Q: A tryptophan lies on one of the target's strands, with a phenylalanine and an asparagine on another. This is a lipid-binding protein, paired here with a 65-residue minibinder.

Target: MKKIVYILVAFAFAFSSCRKDEVEAGGTNVQEMAGEFWVQANDGDDSFYKITTFNTASNSSTQMWLKEEDYGYQTLVNVNLTDGTFSQPNGTDITGGYIAKPIVITAGKIVKNGTKAPGSGVPTDLITFTATFSNASGNNQVTYTGYRRTKFLSDDH

Starting binder: MEFKEVTFKEAKEIAKKLPLNTMLPLQDKDGKFSELVVKEDKDDGEKKIYSDGFKDDEIIKVEEP

Modelled complex:
Amino acid sequence: MKKIVYILVAFAFAFSSCRKDEVEAGGTNVQEMAGEFWVQANDGDDSFYKITTFNTASNSSTQMWLKEEDYGYQTLVNVNLTDGTFSQPNGTDITGGYIAKPIVITAGKIVKNGTKAPGSGVPTDLITFTATFSNASGNNQVTYTGYRRTKFLSDDH
Amino acid sequence: MEFKEVTFKEAKEIAKKLPLNTMLPLQDKDGKFSELVVKEDKDDGEKKIYSDGFKDDEIIKVEEP
């Protein structure tokens, strides 16, 4: 009896206040490392690129997705939540469909409040990593450095 | 990674239950890789699901969460 009445009241209250979804942002295992970042490559191009890191659908505590949104690559990376590092020595770039391409991620690190956003000057997370792409003439290697996206328009690109 | 055959409508229902900043890998009927992503819409702040244009009754394979 008590449980039935409690369930009805809680159910109605929950439906009134939680119409969208029961599982929300926050509380994922890699949440501190997930999100959107602006980075620059060390190849003489001062353009900014958007990097997004995603939770896995399984809510892994040891892996996340790394996606470069502009010219496109995405791979699973291994995460160390203790020191905020990530890497993938045997990655597979799944961007663009049927043929997976080798990609290596090294020296990945996200440092909480490790930098300032260039427009607003607010503290934000630093990201850096090196991506190595295989090709017929050898590997192309690019080091990215950047910052976690803020809410300020002056920090967007 | 284990994949399960579902309709795209069912895949969207799975994605609705996932946290923000989550990627759900999928493959179309031909084996081409794609994904659903759960993000906050920057214009209205609502949780939304982004994907390629699949029809709701289309059969796809989705990674089991």
């Amino acid at each position: 009896m008590k449980k039935i009445v409690y369930i009805l009241v809680a159910f109605a209250f929950a439906f009134s206040s939680c119409r969208k979804d029961e599982v929300e942002a926050g509380g994922t295992n890699v949440q501190e490392m997930a999100g959107e970042f602006w980075v620059q490559a060390n190849d003489g191009d001062d353009s900014f690129y958007k990097i997004t890191t995603f939770n896995t659908a399984s809510n892994s505590s040891t892996q996340m997705w790394l996606k470069e949104e502009d010219y496109g690559y995405q791979t699973l990376v291994n995460v160390n939540l203790t020191d905020g590092t990530f890497s993938q020595p045997n990655g597979t770039d799944i961007t663009g469909g049927y043929i997976a391409k080798p990609i290596v991620i090294t020296a990945g690190k996200i440092v909480k409040n490790g930098t300032k956003a260039p427009g607003s000057g607010v503290p934000t997370d630093l990201i850096t990593f090196t991506a190595t792409f295989s090709n017929a003439s050898g590997n192309n290697q690019v080091t990215y450095t950047g910052y976690r996206r803020t809410k300020f328009l002056s920090d967007d690109h | 990674m284990e994949f399960k055959e579902v309709t795209f409508k069912e895949a969207k229902e799975i994605a609705k239950k996932l946290p923000l900043n989550t990627m759900l890998p999928l493959q179309d009927k031909d084996g081409k890789f794609s994904e659903l992503v759960v993000k906050e819409d920057k214009d209205d702040g609502e949780k939304k699901i982004y994907s390629d244009g699949f029809k709701d009754d289309e059969i796809i394979k989705v990674e089991e969460p």

What kind of evidence do we have?

A: Every structure and outcome is a computational prediction, and none comes from an assay.

Q: Binder Leu18 rests on target Ala57, while Leu24 and Asp30 graze target Ala57 and Tyr98 respectively. Is binding impaired by L18D+L24I+D30I?

A: Yes, severely, in the prediction. No reliable pose emerges. A charge beside alanine may be unwelcome, but the three mutations cannot be separated.

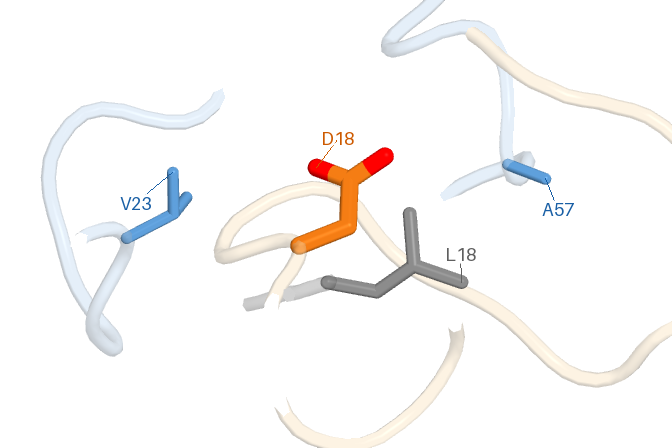
L18D on the earlier pose near target Val23 and Ala57, with the old side chain gray, the new orange and the target blue. Dashes in these pictures mark polar contacts in a single prediction; the discussion ignores those that don't recur across predictions.

Q: Binder Thr22 hydrogen-bonds to target Asn55 and touches Ala57. Is T22M a stronger binder than the incumbent?

A: No, it is predicted to be far weaker, with no dependable pose. Methionine lacks the hydroxyl and is probably too long here.

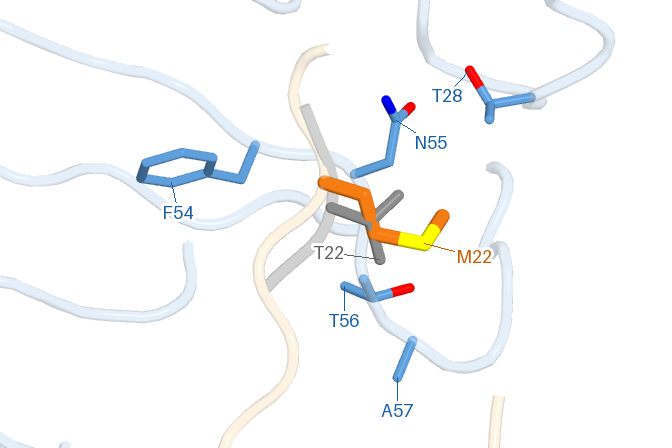
T22M with target Thr28, Asn55 and Ala57.

Q: Binder Met23 lies against target Phe54, Trp65 and Gln74, its backbone paired with Asn55. Does binding get worse or better with M23Y?

A: Worse, most likely. Tyrosine keeps those contacts, but binder Glu35 loses its hydrogen bond to target Gln74. A rigid ring may fit less easily than flexible methionine.

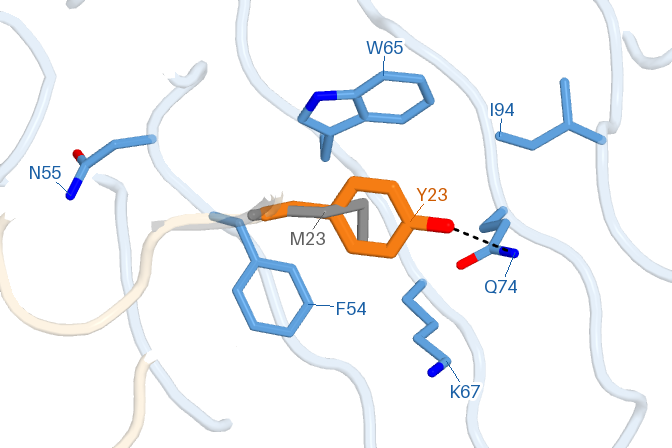
M23Y with target Phe54, Trp65 and Gln74.

Q: Binder Leu18, Pro25 and Val37 touch target Ala57, Trp65 and Phe54 respectively. Does L18R+P25K+V37A help or hurt?

A: It hurts predicted binding badly, leaving no trustworthy pose. Two nonpolar contacts acquire charges and another shrinks; any could be responsible.

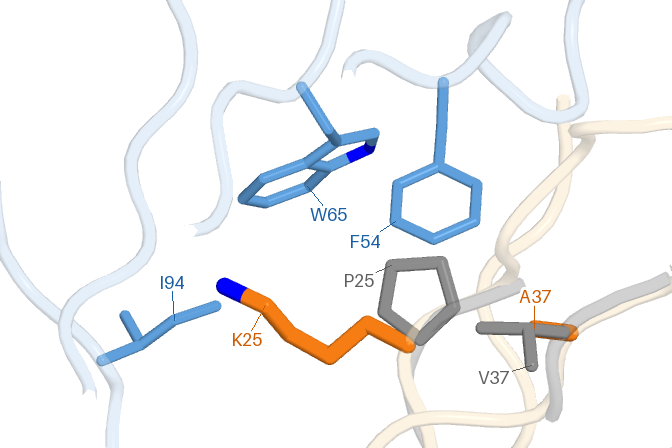
P25K+V37A on the earlier pose, with target Phe54 and Trp65.

Q: Binder Leu20 and Asn21 hydrogen-bond to target Asn55 through their backbones, and Thr22 bonds to it too. Is binding impaired by L20Y+N21Q+T22Y?

A: Yes, greatly, by prediction, and the placement becomes uncertain. Larger side chains may crowd this closely paired stretch.

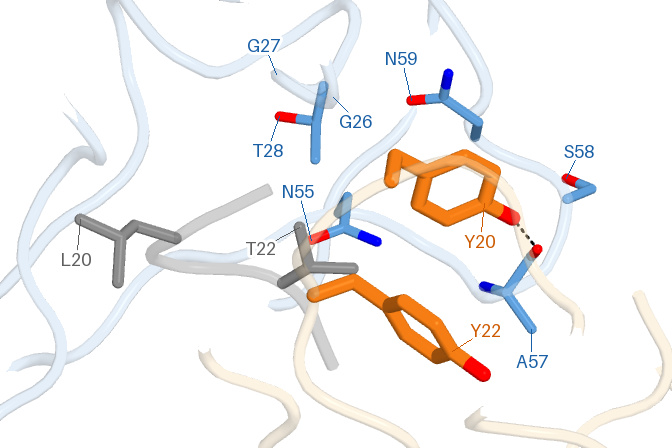
T22Y+L20Y with target Thr28, Asn55 and Ala57.

Q: Is L18W, at the leucine touching target Ala57, a stronger binder than the incumbent?

A: No, it is expected to be weaker. Tryptophan still meets Ala57, but the binder shifts: its Pro25 reaches target Ile94 and its Pro65 leaves Ala57. The added bulk may force that move.

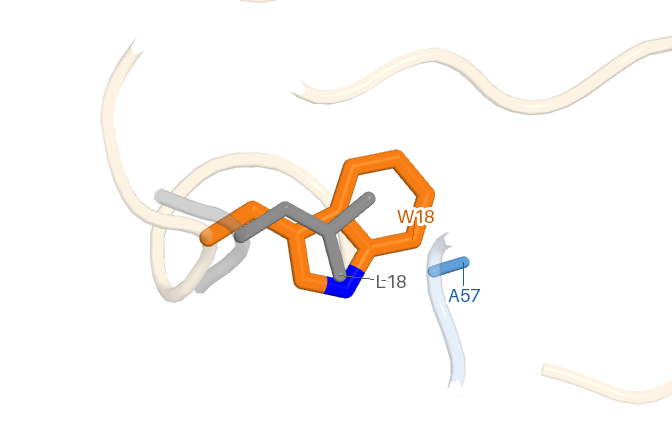
L18W beside target Ala57, with the old binder laid onto the new pose.

Q: Binder Val37 sits against target Phe54. Does binding get worse or better with V37T?

A: Better, most likely, so this becomes the incumbent. Threonine keeps that contact, and binder Asp30 settles against target Tyr98. A similar shape with more polarity may suit the spot, though no new hydrogen bond explains the gain.

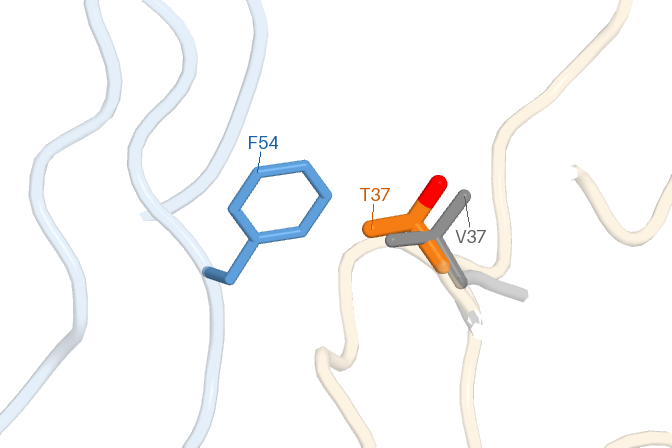
V37T beside target Phe54.

Q: Binder Leu24 skims target Ala57, Asp30 touches target Tyr98, and Val38 has no steady partner. Does L24M+D30S+V38L help or hurt?

A: It hurts, according to the prediction. Methionine packs against target Ala57, serine hydrogen-bonds to Tyr98, and leucine brushes Phe54. These added contacts do not explain the decline.

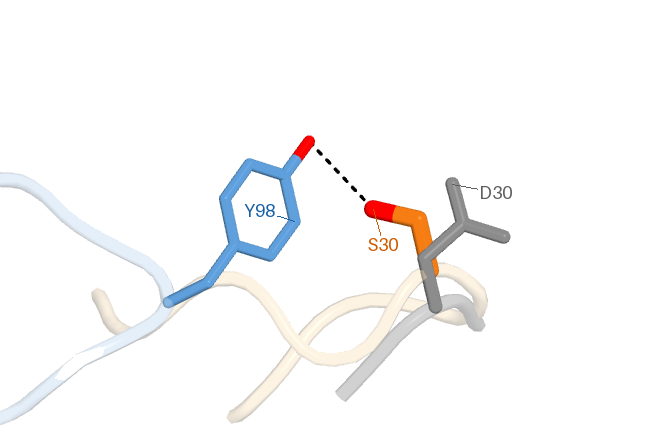
D30S beside target Tyr98.

Q: Binder Gly31 only just reaches target Tyr98. Is binding impaired by G31V?

A: Yes, heavily, with no credible pose predicted. Glycine may allow a backbone shape or close approach that valine cannot.

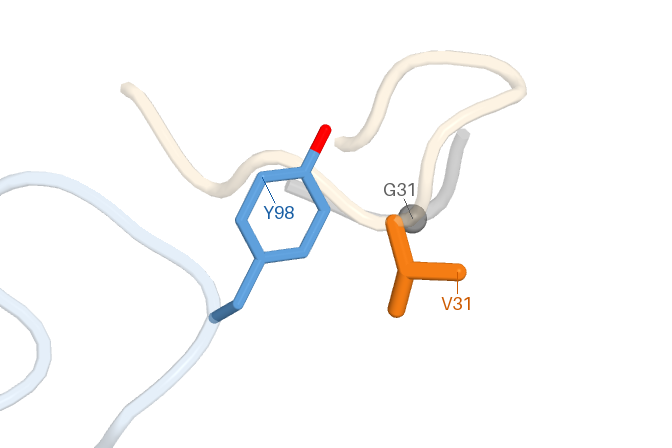
G31V on the earlier pose, near target Tyr98.

Q: Binder Pro19 leans on target Thr28. Is P19A a stronger binder than the incumbent?

A: No, much weaker in the model, which cannot place it reliably. Proline's ring probably both supplies packing and shapes the loop approaching target Asn55.

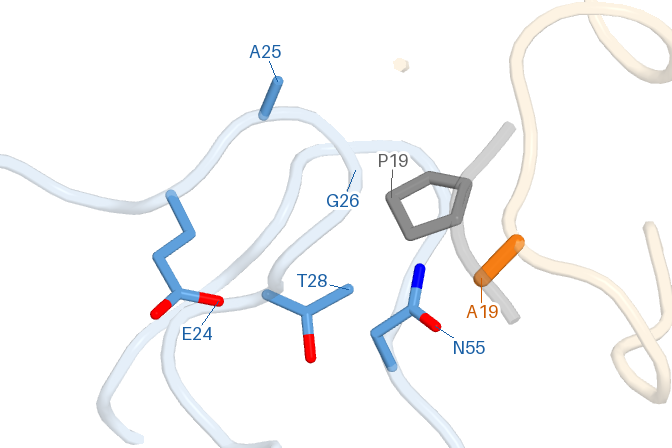
P19A with target Thr28 and Asn55.

Q: Binder Lys42 lies against target Arg149, a like charge. Does binding get worse or better with K42R?

A: Better, most likely, and the mutation is kept. Arginine stays beside Arg149 but adds a hydrogen bond to the target's Thr150 backbone and a salt bridge to Asp156. Its broad guanidinium group probably reaches partners that lysine misses.

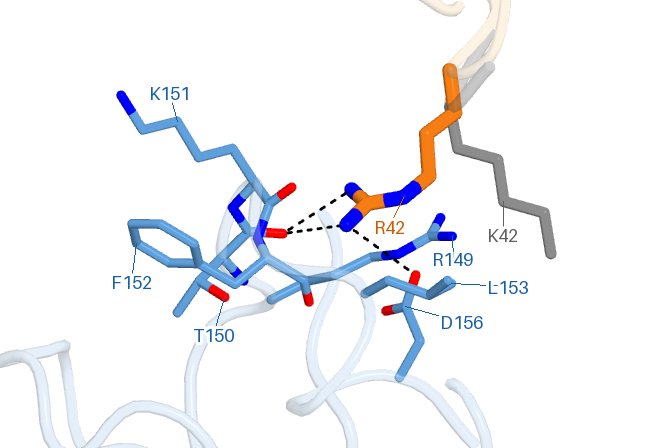
K42R with target Arg149, Thr150 and Asp156.

Q: Binder Met23 touches target Phe54 and Trp65. Binder Glu35 bonds to target Lys67 and Gln74, and binder Lys39 to target Glu36, Glu69 and Thr52. Does M23W+E35N+K39I help or hurt?

A: It hurts greatly in the prediction, and no convincing pose remains. An oversized ring at 23 would fit the tyrosine result, but two charges disappear as well.

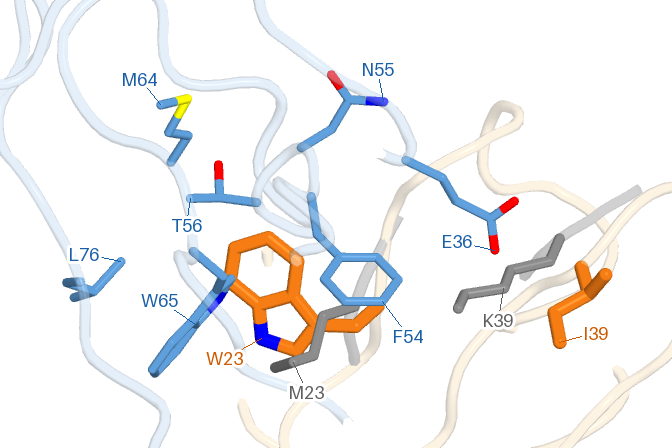
M23W+K39I on the earlier pose, with target Glu36, Phe54 and Trp65.

Q: Is binding impaired by P19A+M23G+L24F, which replaces the contacts with target Thr28, Phe54 and Trp65 and the faint one with Ala57?

A: Yes, drastically, and no pose is predicted with confidence. P19A alone was already very costly, so this says little about the others.

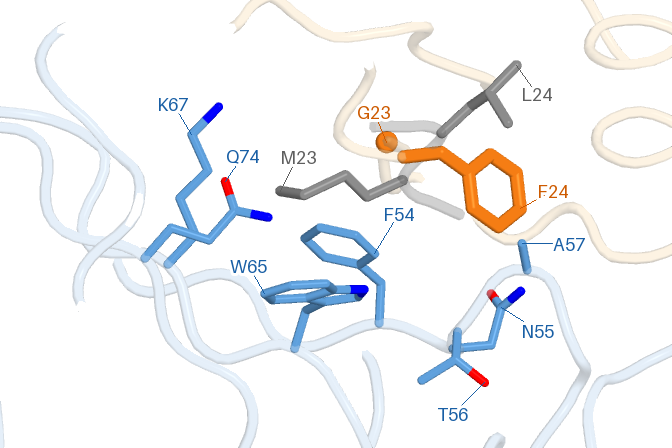
M23G+L24F with target Phe54, Ala57 and Trp65.

Q: Binder Lys39 forms salt bridges with target Glu36 and Glu69 and touches Thr52 and Phe54. Is K39Q a stronger binder than the incumbent?

A: No, it is predicted to be about equivalent, so lysine stays. Glutamine hydrogen-bonds to target Glu36 and still meets Phe54, while binder Arg42 loses its bond to target Thr150. The salt bridges seem dispensable, perhaps because water competes for them.

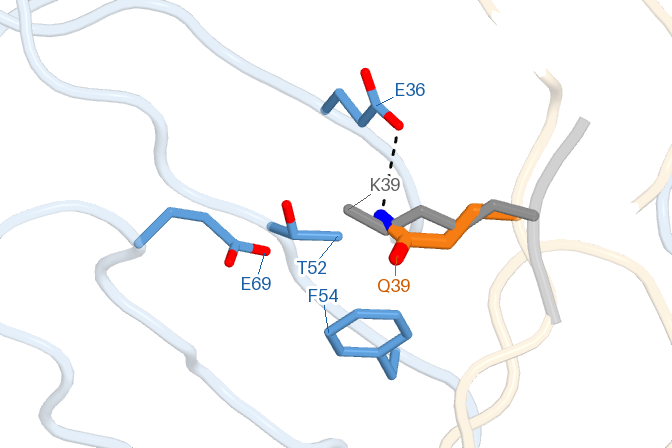
K39Q with target Glu36, Phe54 and Glu69.

Q: Binder Leu20 bonds to target Asn55, Pro25 touches target Trp65, and Glu35 pairs with target Lys67 and Gln74. Does binding get worse or better with L20I+P25L+E35S?

A: Better, most likely, and all three carry forward. Isoleucine keeps the backbone bond, leucine packs against Trp65, and serine has no steady partner. Binder Glu63 reaches target Ala57, while binder Lys39 loses its bond to target Thr52. Leucine may cover the tryptophan better, but no mutation can be credited alone.

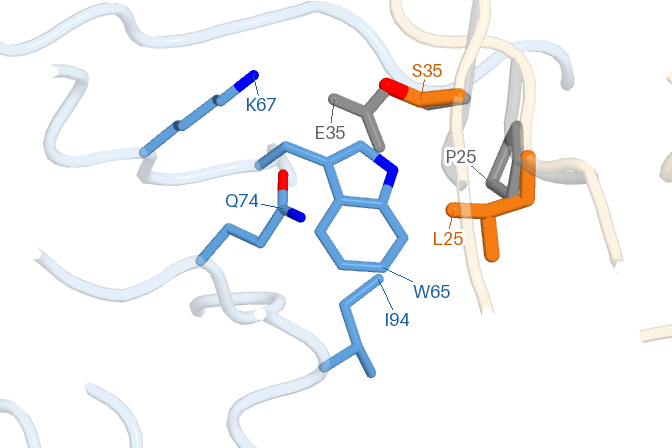
P25L+E35S with target Trp65, Lys67 and Gln74.

Q: Binder Thr22 still hydrogen-bonds to target Asn55 and packs against it. Does T22V help or hurt?

A: It hurts predicted binding. Valine only grazes its target neighbours, and binder Ile20 also loses its bond to Asn55. Since valine is nearly threonine's shape, the hydroxyl seems to matter.

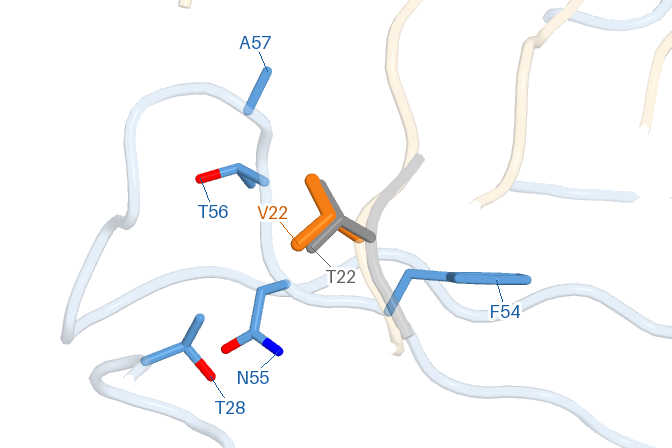
T22V with target Thr28, Asn55 and Ala57.

Q: Binder Ile20 bonds to target Asn55, Arg42 engages target Arg149 and Thr150, and Pro65 touches target Ala57. Is binding impaired by I20T+R42M+P65D?

A: Yes, it is expected to be. Threonine keeps the backbone bond, methionine touches Arg149 and Thr150 without hydrogen-bonding, and aspartate merely brushes target Ser58. Losing arginine's bond or proline's packing could account for it.

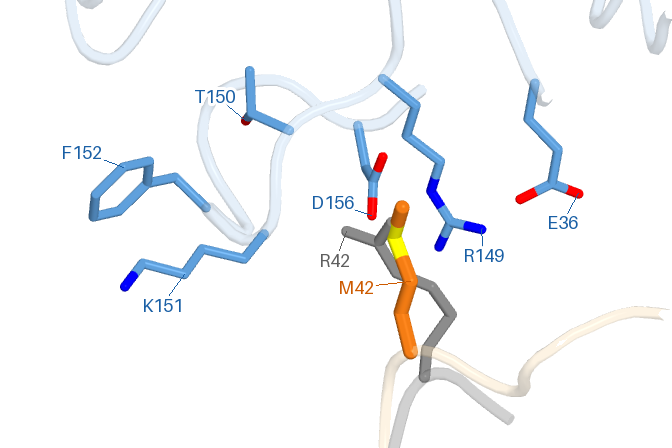
R42M with target Arg149, Thr150 and Asp156.

Q: Binder Lys39 retains its salt bridges to target Glu36 and Glu69 and its contact with Phe54. Is K39F a stronger binder than the incumbent?

A: No, about equivalent by prediction, so the incumbent stands. Phenylalanine finds no steady partner and the pose shifts. Binder Met23 reaches target Gln74, and binder Arg42 pairs with target Glu36, perhaps compensating.

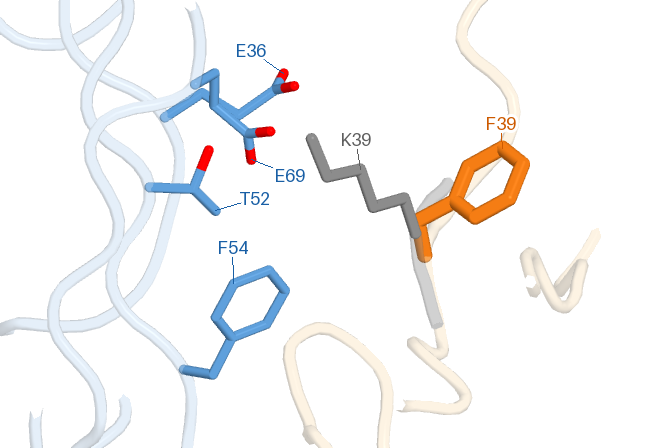
K39F with target Glu36, Phe54 and Glu69.

Q: Which design is best overall?

A: The one carrying L20I+P25L+E35S+V37T+K42R. It is predicted to bind far better than the start, with a confidently modelled interface.

Final binder: MEFKEVTFKEAKEIAKKLPINTMLLLQDKDGKFSSLTVKEDRDDGEKKIYSDGFKDDEIIKVEEP

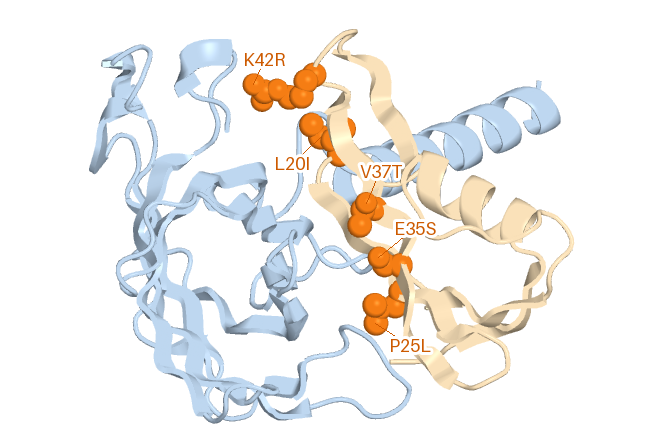
The final complex, with the target pale blue, the binder pale orange and the changed side chains as orange spheres.

Q: What does this target want from a binder?

A: The predictions favor a close grip on target Asn55, through backbone hydrogen bonds from binder positions 20, 21 and 23 and a small hydroxyl-bearing threonine at 22. Just before that stretch, they favor proline at 19 against target Thr28.

Target Phe54 and Trp65 suit a flexible nonpolar methionine at binder 23, with threonine at 37 beside Phe54. Leucine at 25 suits Trp65, though it is tested only alongside other mutations. Arginine is preferred at 42, where it reaches the target's Thr150 backbone; its salt bridge to Asp156 does not persist in the final design. Salt bridges from binder 35 and 39 appear optional.

The predictions argue against tryptophan at binder 18, losing Pro19 or the hydroxyl at 22, an aromatic ring at 23, and valine in place of Gly31.